# Designing a minibinder against spore coat protein Z

Target, spore coat protein Z from Bacillaceae: MGCDCNTSFINGSHKSAIACKINGVIQQDCPSGEQTYIQCAHPVPITVSILNTGVPLTSCDMTARLKGPGPDAVVTIAPAQRKVLCSDRATELTIECTGGGVLGTCVGIFEGCVGAVNS

Starting binder, a helical minibinder of 69 residues: SESLAEKLIKLLEKMVAKEKDPDDKKDLQDFIAETKANADSEAKVLKVLKKYQGTLDRIYQKVMIAANN

Predicted starting complex, target first:
């Protein structure tokens, strides 16, 4: 499987023919274990921006992982934060919600690219 | 030290000041009033928060999405 990310190829100097734009909503209990939001059959490059839209007093931190054959790319995103996570060889994006929220739902959005230009 | 009620009221007052929808504004104001009325007990404040949790989450997400457009 493979596709390119379609983020802004109109002005690219080394054009990829196609990019695979991805986006989605994150919603899980606060706290909760890992949930999968992207799954690929083979390792591919993934860049994803994650916004934690949780209320700072009542929601959890998100721990996002891009998993693959190597070490995980990992980032922690507190409520109201946006962070970007990248891996050249990822098969899976997971979100785990942890931390000291009082009560709440772990919510957010993600958007990004799945690249497969020379597969 | 700052209590849960004080932190919550500060957040809600900021949201009220920016809110343009009169129904959402009233809901936030009601939430503030109930929080203040129960501020002597963290357990009671948690019950108020649970009552308004859906409203709070919806309004806050609306604000965050608009700010990230």
């Amino acid at each position: 499987m493979g596709c390119d990310c379609n983020t802004s190829f109109i002005n690219g100097s080394h054009k990829s023919a196609i990019a695979c734009k991805i986006n989605g909503v994150i919603q899980q209990d606060c706290p909760s274990g890992e949930q999968t939001y992207i799954q690929c059959a083979h390792p591919v490059p993934i860049t994803v921006s994650i916004l934690n839209t949780g209320v700072p007093l009542t929601s959890c931190d998100m721990t996002a992982r891009l998993k693959g054959p190597g070490p995980d790319a990992v980032v922690t995103i507190a409520p109201a934060q946006r962070k970007v996570l990248c891996s050249d060889r990822a098969t899976e994006l997971t979100i785990e919600c942890t931390g000291g929220g009082v009560l709440g739902t772990c919510v957010g959005i993600f958007e990004g690219c799945v690249g497969a230009v020379n597969s | 030290s700052e209590s849960l009620a004080e932190k919550l009221i500060k957040l809600l007052e900021k949201m009220v000041a920016k809110e343009k929808d009169p129904d959402d504004k009233k809901d936030l104001q009601d939430f503030i009033a109930e929080t203040k009325a129960n501020a002597d007990s963290e357990a009671k404040v948690l019950k108020v928060l649970k009552k308004y949790q859906g409203t709070l989450d919806r309004i806050y997400q609306k604000v965050m999405i608009a700010a990230n457009n």

The site combined a loop running from the target's Thr53 to Thr58, another loop bearing Val102, Leu103 and Thr105, and the strand residues Leu51, Asn52, Ala80, Arg82 and Ile109. The starting binder laid helix 3 across this surface, from its Leu46 on the target's Val102 to its Asn68 on the target's Leu51. Lys7 and Leu8 of helix 1 rested on the target's Leu57.

All structures and outcomes here were computed, and none was tested by experiment. Each variant was made from the working design, the best up to that point, and compared with it.

## Helix 3 and the Thr53–Pro56 loop

The first variant combined L46M, Q53N and Y60L, and it came out far behind in the prediction. The binder's Tyr60 had covered the target's Thr53, Gly54, Val55 and Pro56, while Leu46 and Gln53 had lain against the target's Val102 and Leu103. The variant could not be placed reliably. Leucine may have been too small to replace a broad ring, but the other changes could also have contributed.

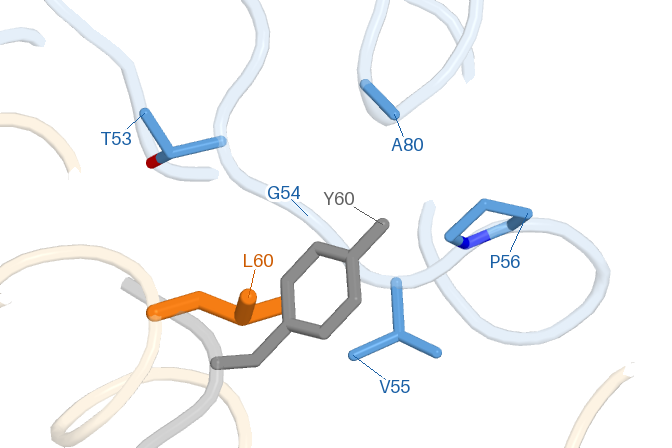
Y60L beside the target's Thr53–Pro56 and Ala80, with the old side chain in gray, the new one in orange and target residues in blue. Only one of the repeated predictions is pictured each time, with dashes for its possible hydrogen bonds; some don't hold up in repeat predictions, and the text doesn't count them.

L46I, Y60F and Q61Y together ranked higher, and all three entered the working design. Phe60 kept tyrosine's loop contacts and also reached the target's Ala80, a small nonpolar residue that plausibly suited a ring without a hydroxyl. Tyr61 stayed against the target's Thr53 without glutamine's hydrogen bond. Ile46 only grazed the target's Val102, while the binder's Leu49 picked up Leu103. This comparison alone could not divide the credit.

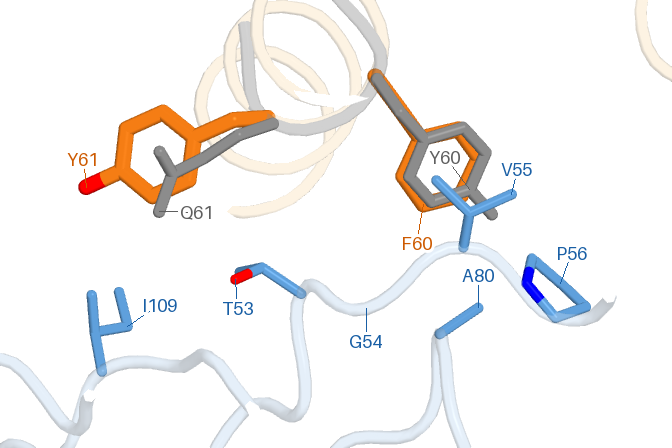
Y60F and Q61Y with the target's Thr53–Pro56, Ala80 and Ile109.

## Around Leu57 and the Val102–Thr105 loop

A variant carrying K7R, L11I and L49V was predicted to impair binding severely, and it yielded no dependable pose. The binder's Lys7 had rested on the target's Leu57, Leu11 had brushed Val55, and Leu49 had lain among Thr58, Val102 and Leu103. Isoleucine and valine branch close to the backbone and favor helices less than leucine does, so both packing and helix stability may have suffered.

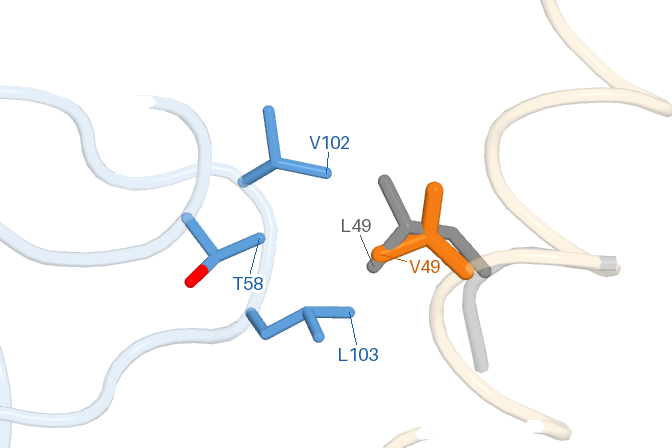
L49V near the target's Thr58, Val102 and Leu103, with the variant laid onto the earlier pose.

K7R on its own ranked lower, though less drastically. Arginine lay against the target's Leu57 as lysine had, and the binder's Tyr61 gained a contact with the target's Ile109. These contacts did not explain the decline. Lys7 stayed.

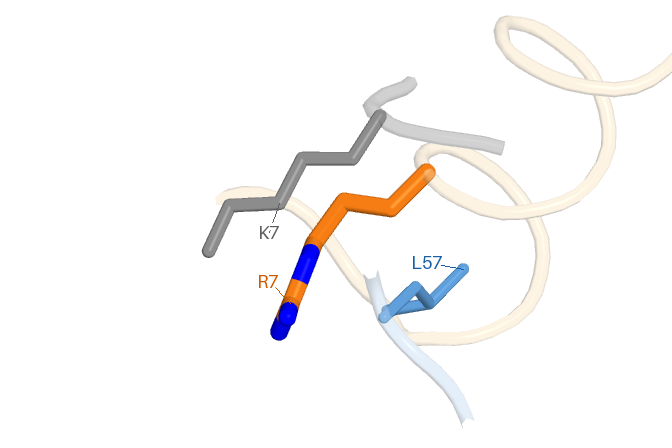
K7R next to the target's Leu57.

D57E was predicted to be harmless but no real help. In helix 3, Asp57 had only skimmed the target's Val55, Thr58 and Thr105. The longer glutamate reached Leu103 and hydrogen-bonded to Thr105, but the binder's Lys50 lost its own contact with Leu103. Gain and loss may have cancelled, and the working design kept Asp57.

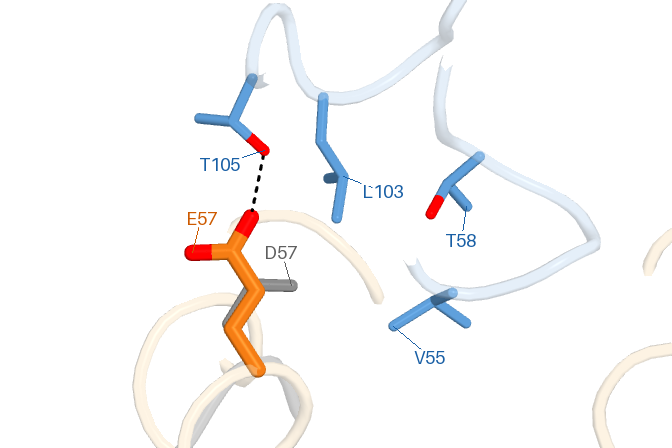
D57E among the target's Val55, Thr58, Leu103 and Thr105.

## The central stretch of helix 3

With F60Y alone, the design came out behind in the prediction. Tyrosine held on to the target's Gly54, Val55 and Pro56 but gave up Thr53 and Ala80, and the binder's Asn68 lost a hydrogen bond to the target's Arg82. The two side chains differ only by a hydroxyl, which suggested that this polar tip kept the ring from settling toward Ala80. Phe60 was retained.

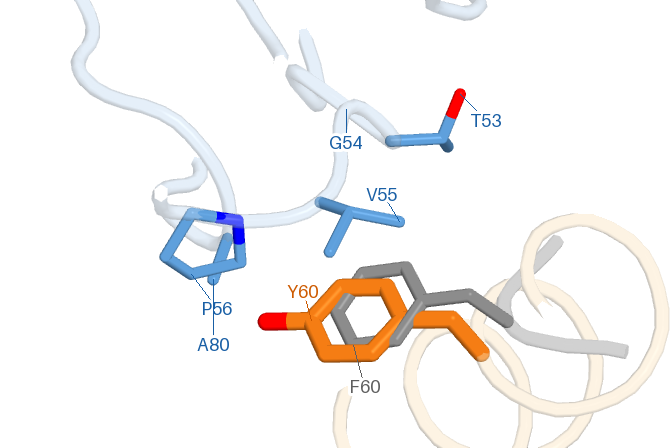
F60Y against the target's Thr53–Pro56 and Ala80.

Next, K50H, L56F and I65V jointly ranked much lower. The binder's Lys50, Leu56 and Ile65 had touched the target's Leu103, Val55 and Ile109, respectively, and no trustworthy complex emerged once they were replaced. A rigid ring at 56 may have crowded the loop, or the shorter residues at 50 and 65 may have fallen short of their partners.

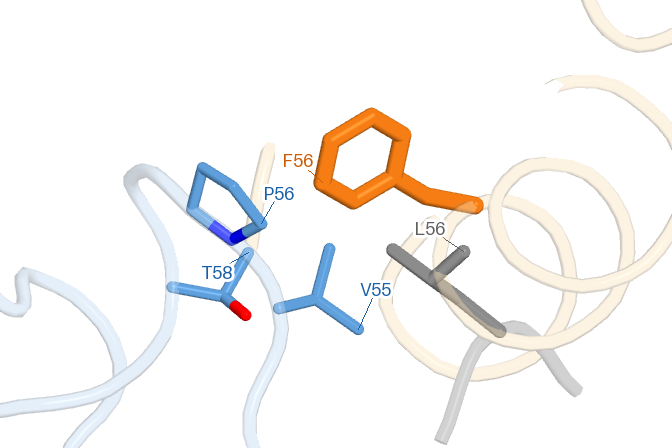
L56F beside the target's Val55, Pro56 and Thr58.

The combination K50G, F60Y and N68P was predicted to be very harmful, again leaving the binder's position uncertain. Glycine removed the side chain that had met the target's Leu103, and proline could not reproduce Asn68's hydrogen bond to the target's Arg82. Both residues also tend to destabilize helices, which may have added to the cost already seen for Tyr60.

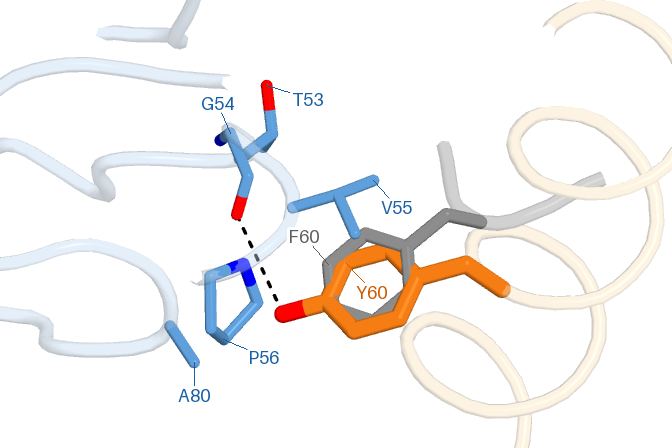
F60Y, one of this variant's changes, with the target's Thr53–Pro56 and Ala80.

## The end of helix 3 and the target's strands

V63L, M64L and N68E were together predicted to improve binding, and they were carried into the working design. Glu68 stayed against the target's Leu51 and replaced the hydrogen bond to Arg82 with a salt bridge, pairing a negative side chain with a positive one. Leu64 occupied methionine's place on the target's Leu51, Thr53 and Ala80, while position 63 made no lasting target contact before or after. Elsewhere, the binder's Leu4 gained Val102 and Phe60 lost Thr53. The charge pair was a plausible source of the gain, though it was not tested alone.

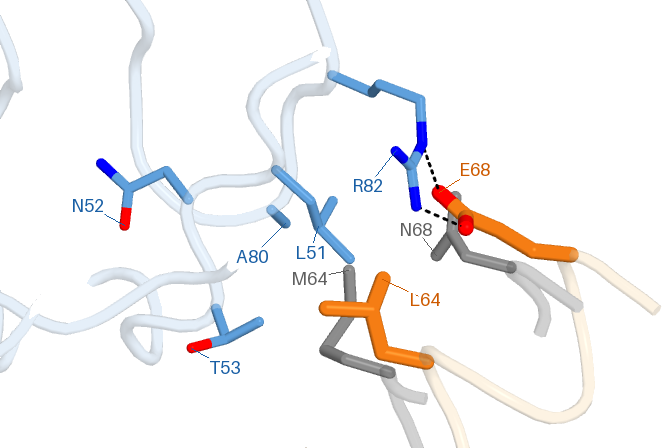
M64L and N68E facing the target's Leu51, Asn52, Thr53, Ala80 and Arg82.

The variant with L56S, L64W and E68L fell far behind in the prediction and had no credible pose. Serine offered little nonpolar surface where Leu56 had met the target's Val55. Tryptophan brought much more bulk to Leu64's place by the target's Ala80, and leucine at 68 could not pair with Arg82. Any of these could have mattered.

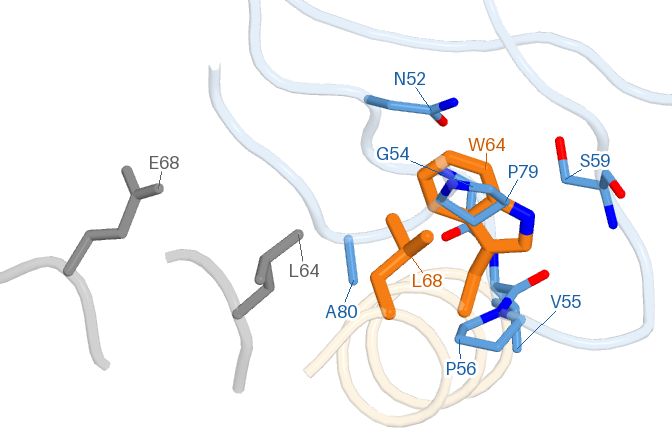
L64W and E68L laid onto the earlier pose, near the target's Asn52, Gly54–Pro56, Ser59, Pro79 and Ala80.

I46L, Y61Q and E68N, each a return to a starting residue, ranked lower as a set. Leu46 still met the target's Val102 and Gln61 still met Thr53, but the neutral Asn68 made only glancing contact with Leu51 and Arg82. The salt bridge was gone, as was the contact between the binder's Leu4 and Val102. This supported the value of Glu68 without isolating it, and the working design stood.

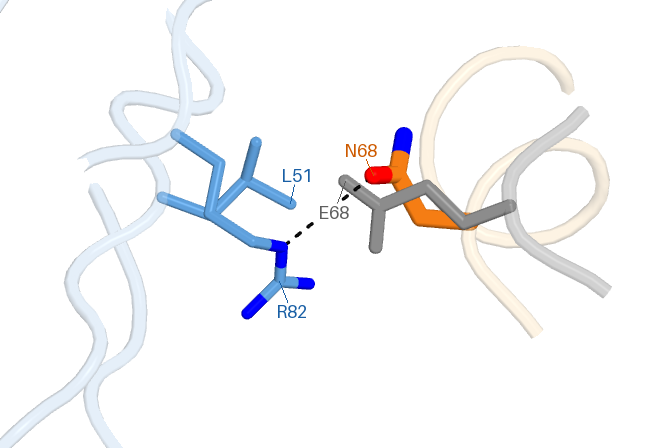
E68N opposite the target's Leu51 and Arg82.

The single change L64F was predicted to impair binding. Where leucine had nestled against the target's Leu51, Thr53 and Ala80, phenylalanine found no stable contact. The binder's Ile65 moved onto Thr53, but Glu68 lost its salt bridge, and Ile46 and Leu49 both left the target's Val102. A ring that fitted poorly here had apparently disturbed both ends of the helix, so Leu64 remained.

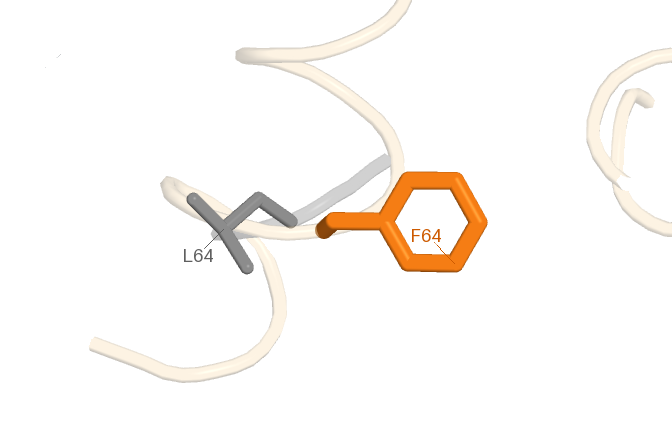
L64F with the old binder laid onto the new pose, where no target residue is near enough to be drawn.

## Helices 1 and 3 along the Thr53–Thr58 loop

L11V, in helix 1, ranked far lower. Leu11 had made only faint contact with the target's Val55, Pro56 and Leu57, yet the valine variant could not be docked with any confidence. Such light contacts hardly explained so large an effect. Leucine may have supported the binder's own fold, a role that the shorter, β-branched valine could not fill.

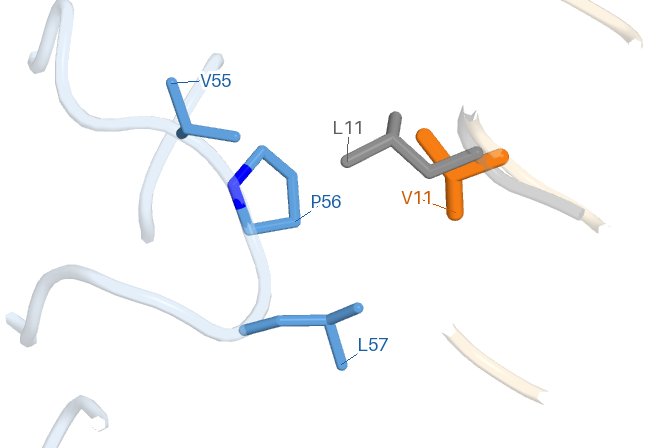
L11V near the target's Val55, Pro56 and Leu57, with the variant laid onto the earlier pose.

Tested alone, L64W was predicted to be highly harmful. Like phenylalanine, tryptophan failed to keep leucine's hold on the target's Leu51, Thr53 and Ala80, and the binder's Ile65 shifted onto Thr53. The binder's Ile46 lost Val102, Tyr61 lost Thr53, and Glu68 lost its salt bridge with Arg82. Methionine and leucine had both fitted here, while the larger ring fared worse than the smaller, pointing to limited room.

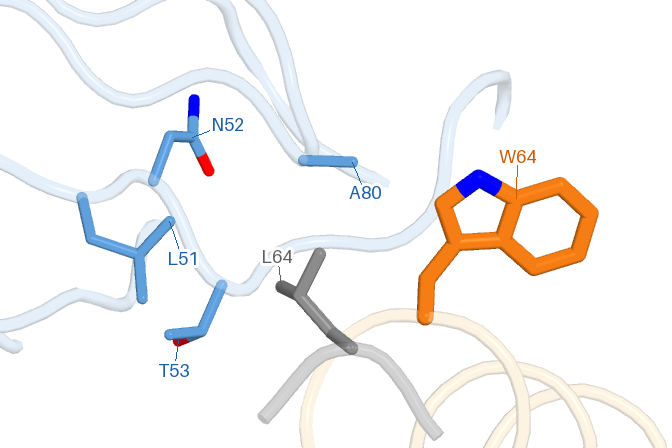
L64W beside the target's Leu51, Asn52, Thr53 and Ala80.

L8V came out ahead in the prediction and joined the working design. Valine barely reached the target's Leu57, on which Leu8 had rested, but the binder's Leu11 now settled against that residue and Gln53 formed a hydrogen bond to the target's Thr105. In exchange, Ile46 and Leu49 lost Val102, and Leu49 also lost Thr58. The smaller side chain may have let the binder seat itself differently, making the benefit indirect.

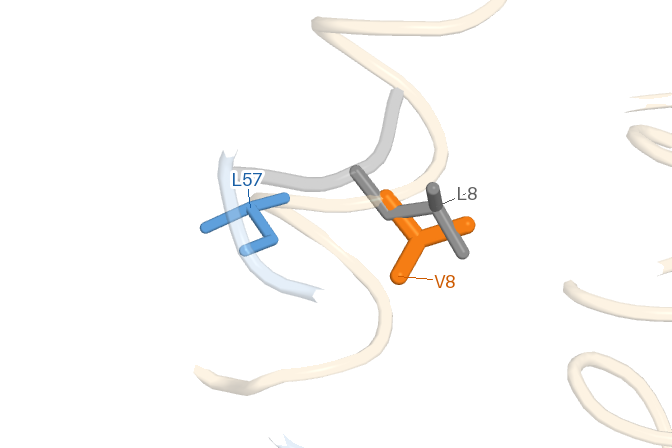
L8V next to the target's Leu57.

Combining V8I, L11V and L64F sent the design much lower in the ranking, with no convincing pose. The binder's Val8 had only grazed the target's Leu57, but Leu11 had lain firmly against it, and Leu64 had covered Leu51, Thr53 and Ala80. L11V and L64F had each been unfavorable alone, so little could be learned about isoleucine at 8.

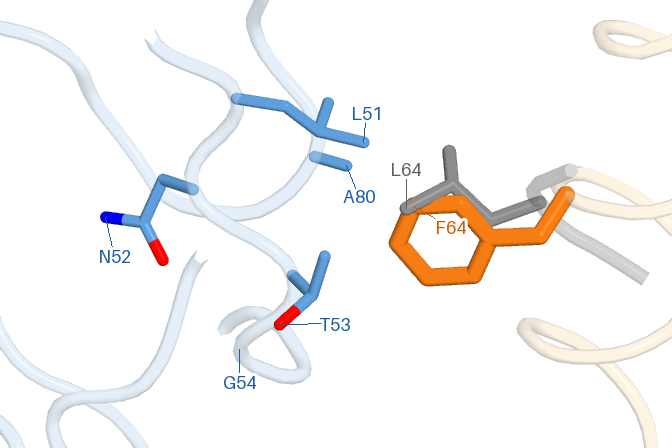
L64F with the target's Leu51–Gly54 and Ala80.

Q53N, L56M and F60K were predicted to impair binding greatly. The binder shifted on the target: Asn53 hydrogen-bonded to Thr58 instead of Thr105, and Met56 lay on Pro56 instead of Val55. Lys60 kept Pro56 and Ala80 and bonded to the backbone of Thr53, but lost the ring's contacts with Gly54 and Val55. The binder's Val8 and Leu49 gained the target's Leu57 and its Asp57 gained Val55, while Lys7 lost Leu57, Leu49 lost Leu103 and Leu64 lost Thr53. The new contacts apparently did not make up for the old fit, although no single change could be blamed.

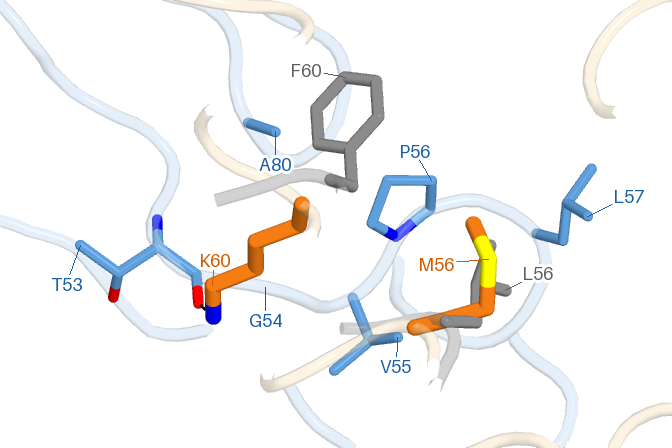
F60K and L56M by the target's Thr53–Leu57 and Ala80, with the old binder laid onto the new pose.

## The interface as a whole

The best design was the working design reached with L8V, which also carried L46I, Y60F, Q61Y, V63L, M64L and N68E. It ranked far higher than the start, and its interface was predicted with confidence.

Final binder: SESLAEKVIKLLEKMVAKEKDPDDKKDLQDFIAETKANADSEAKVIKVLKKYQGTLDRIFYKLLIAAEN

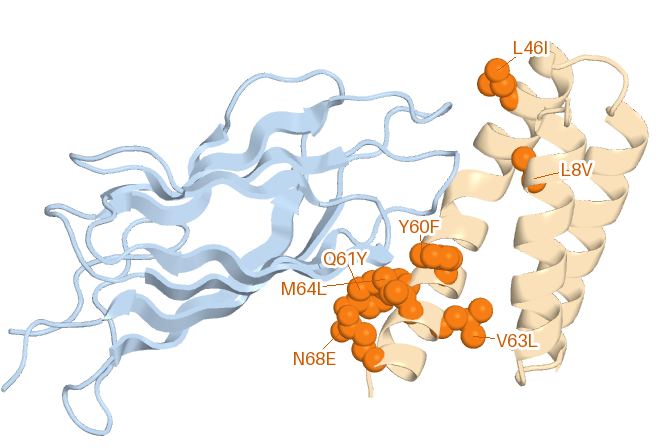
The final complex, with the target in pale blue, the binder in pale orange and side chains that differ from the start as orange spheres.

The predictions favored a mostly nonpolar face on helix 3. At its center, Phe60 covered the target's Gly54–Pro56 and Ala80, and did better there than tyrosine. Leu56 met the target's Val55, Tyr61 met Thr53, and a medium-sized aliphatic residue, Leu64, fitted against Leu51, Thr53 and Ala80. At one end, Leu49, Lys50 and Gln53 gathered around the target's Leu103, with the glutamine's amide bonding to Thr105. At the other, the acidic Glu68 paired with the target's Arg82, although its benefit was seen only alongside other changes. In helix 1, the predictions favored Lys7 and Leu11 against the target's Leu57, with the smaller valine at 8.

The clearest things to avoid, by these predictions, were bulky aromatic rings at binder position 64, valine at 11, a hydroxyl on the ring at 60 and arginine at 7. Leucine or lysine at 60, and glycine or proline in helix 3, appeared only in combinations that ranked far lower, so they remained suspect on weaker evidence.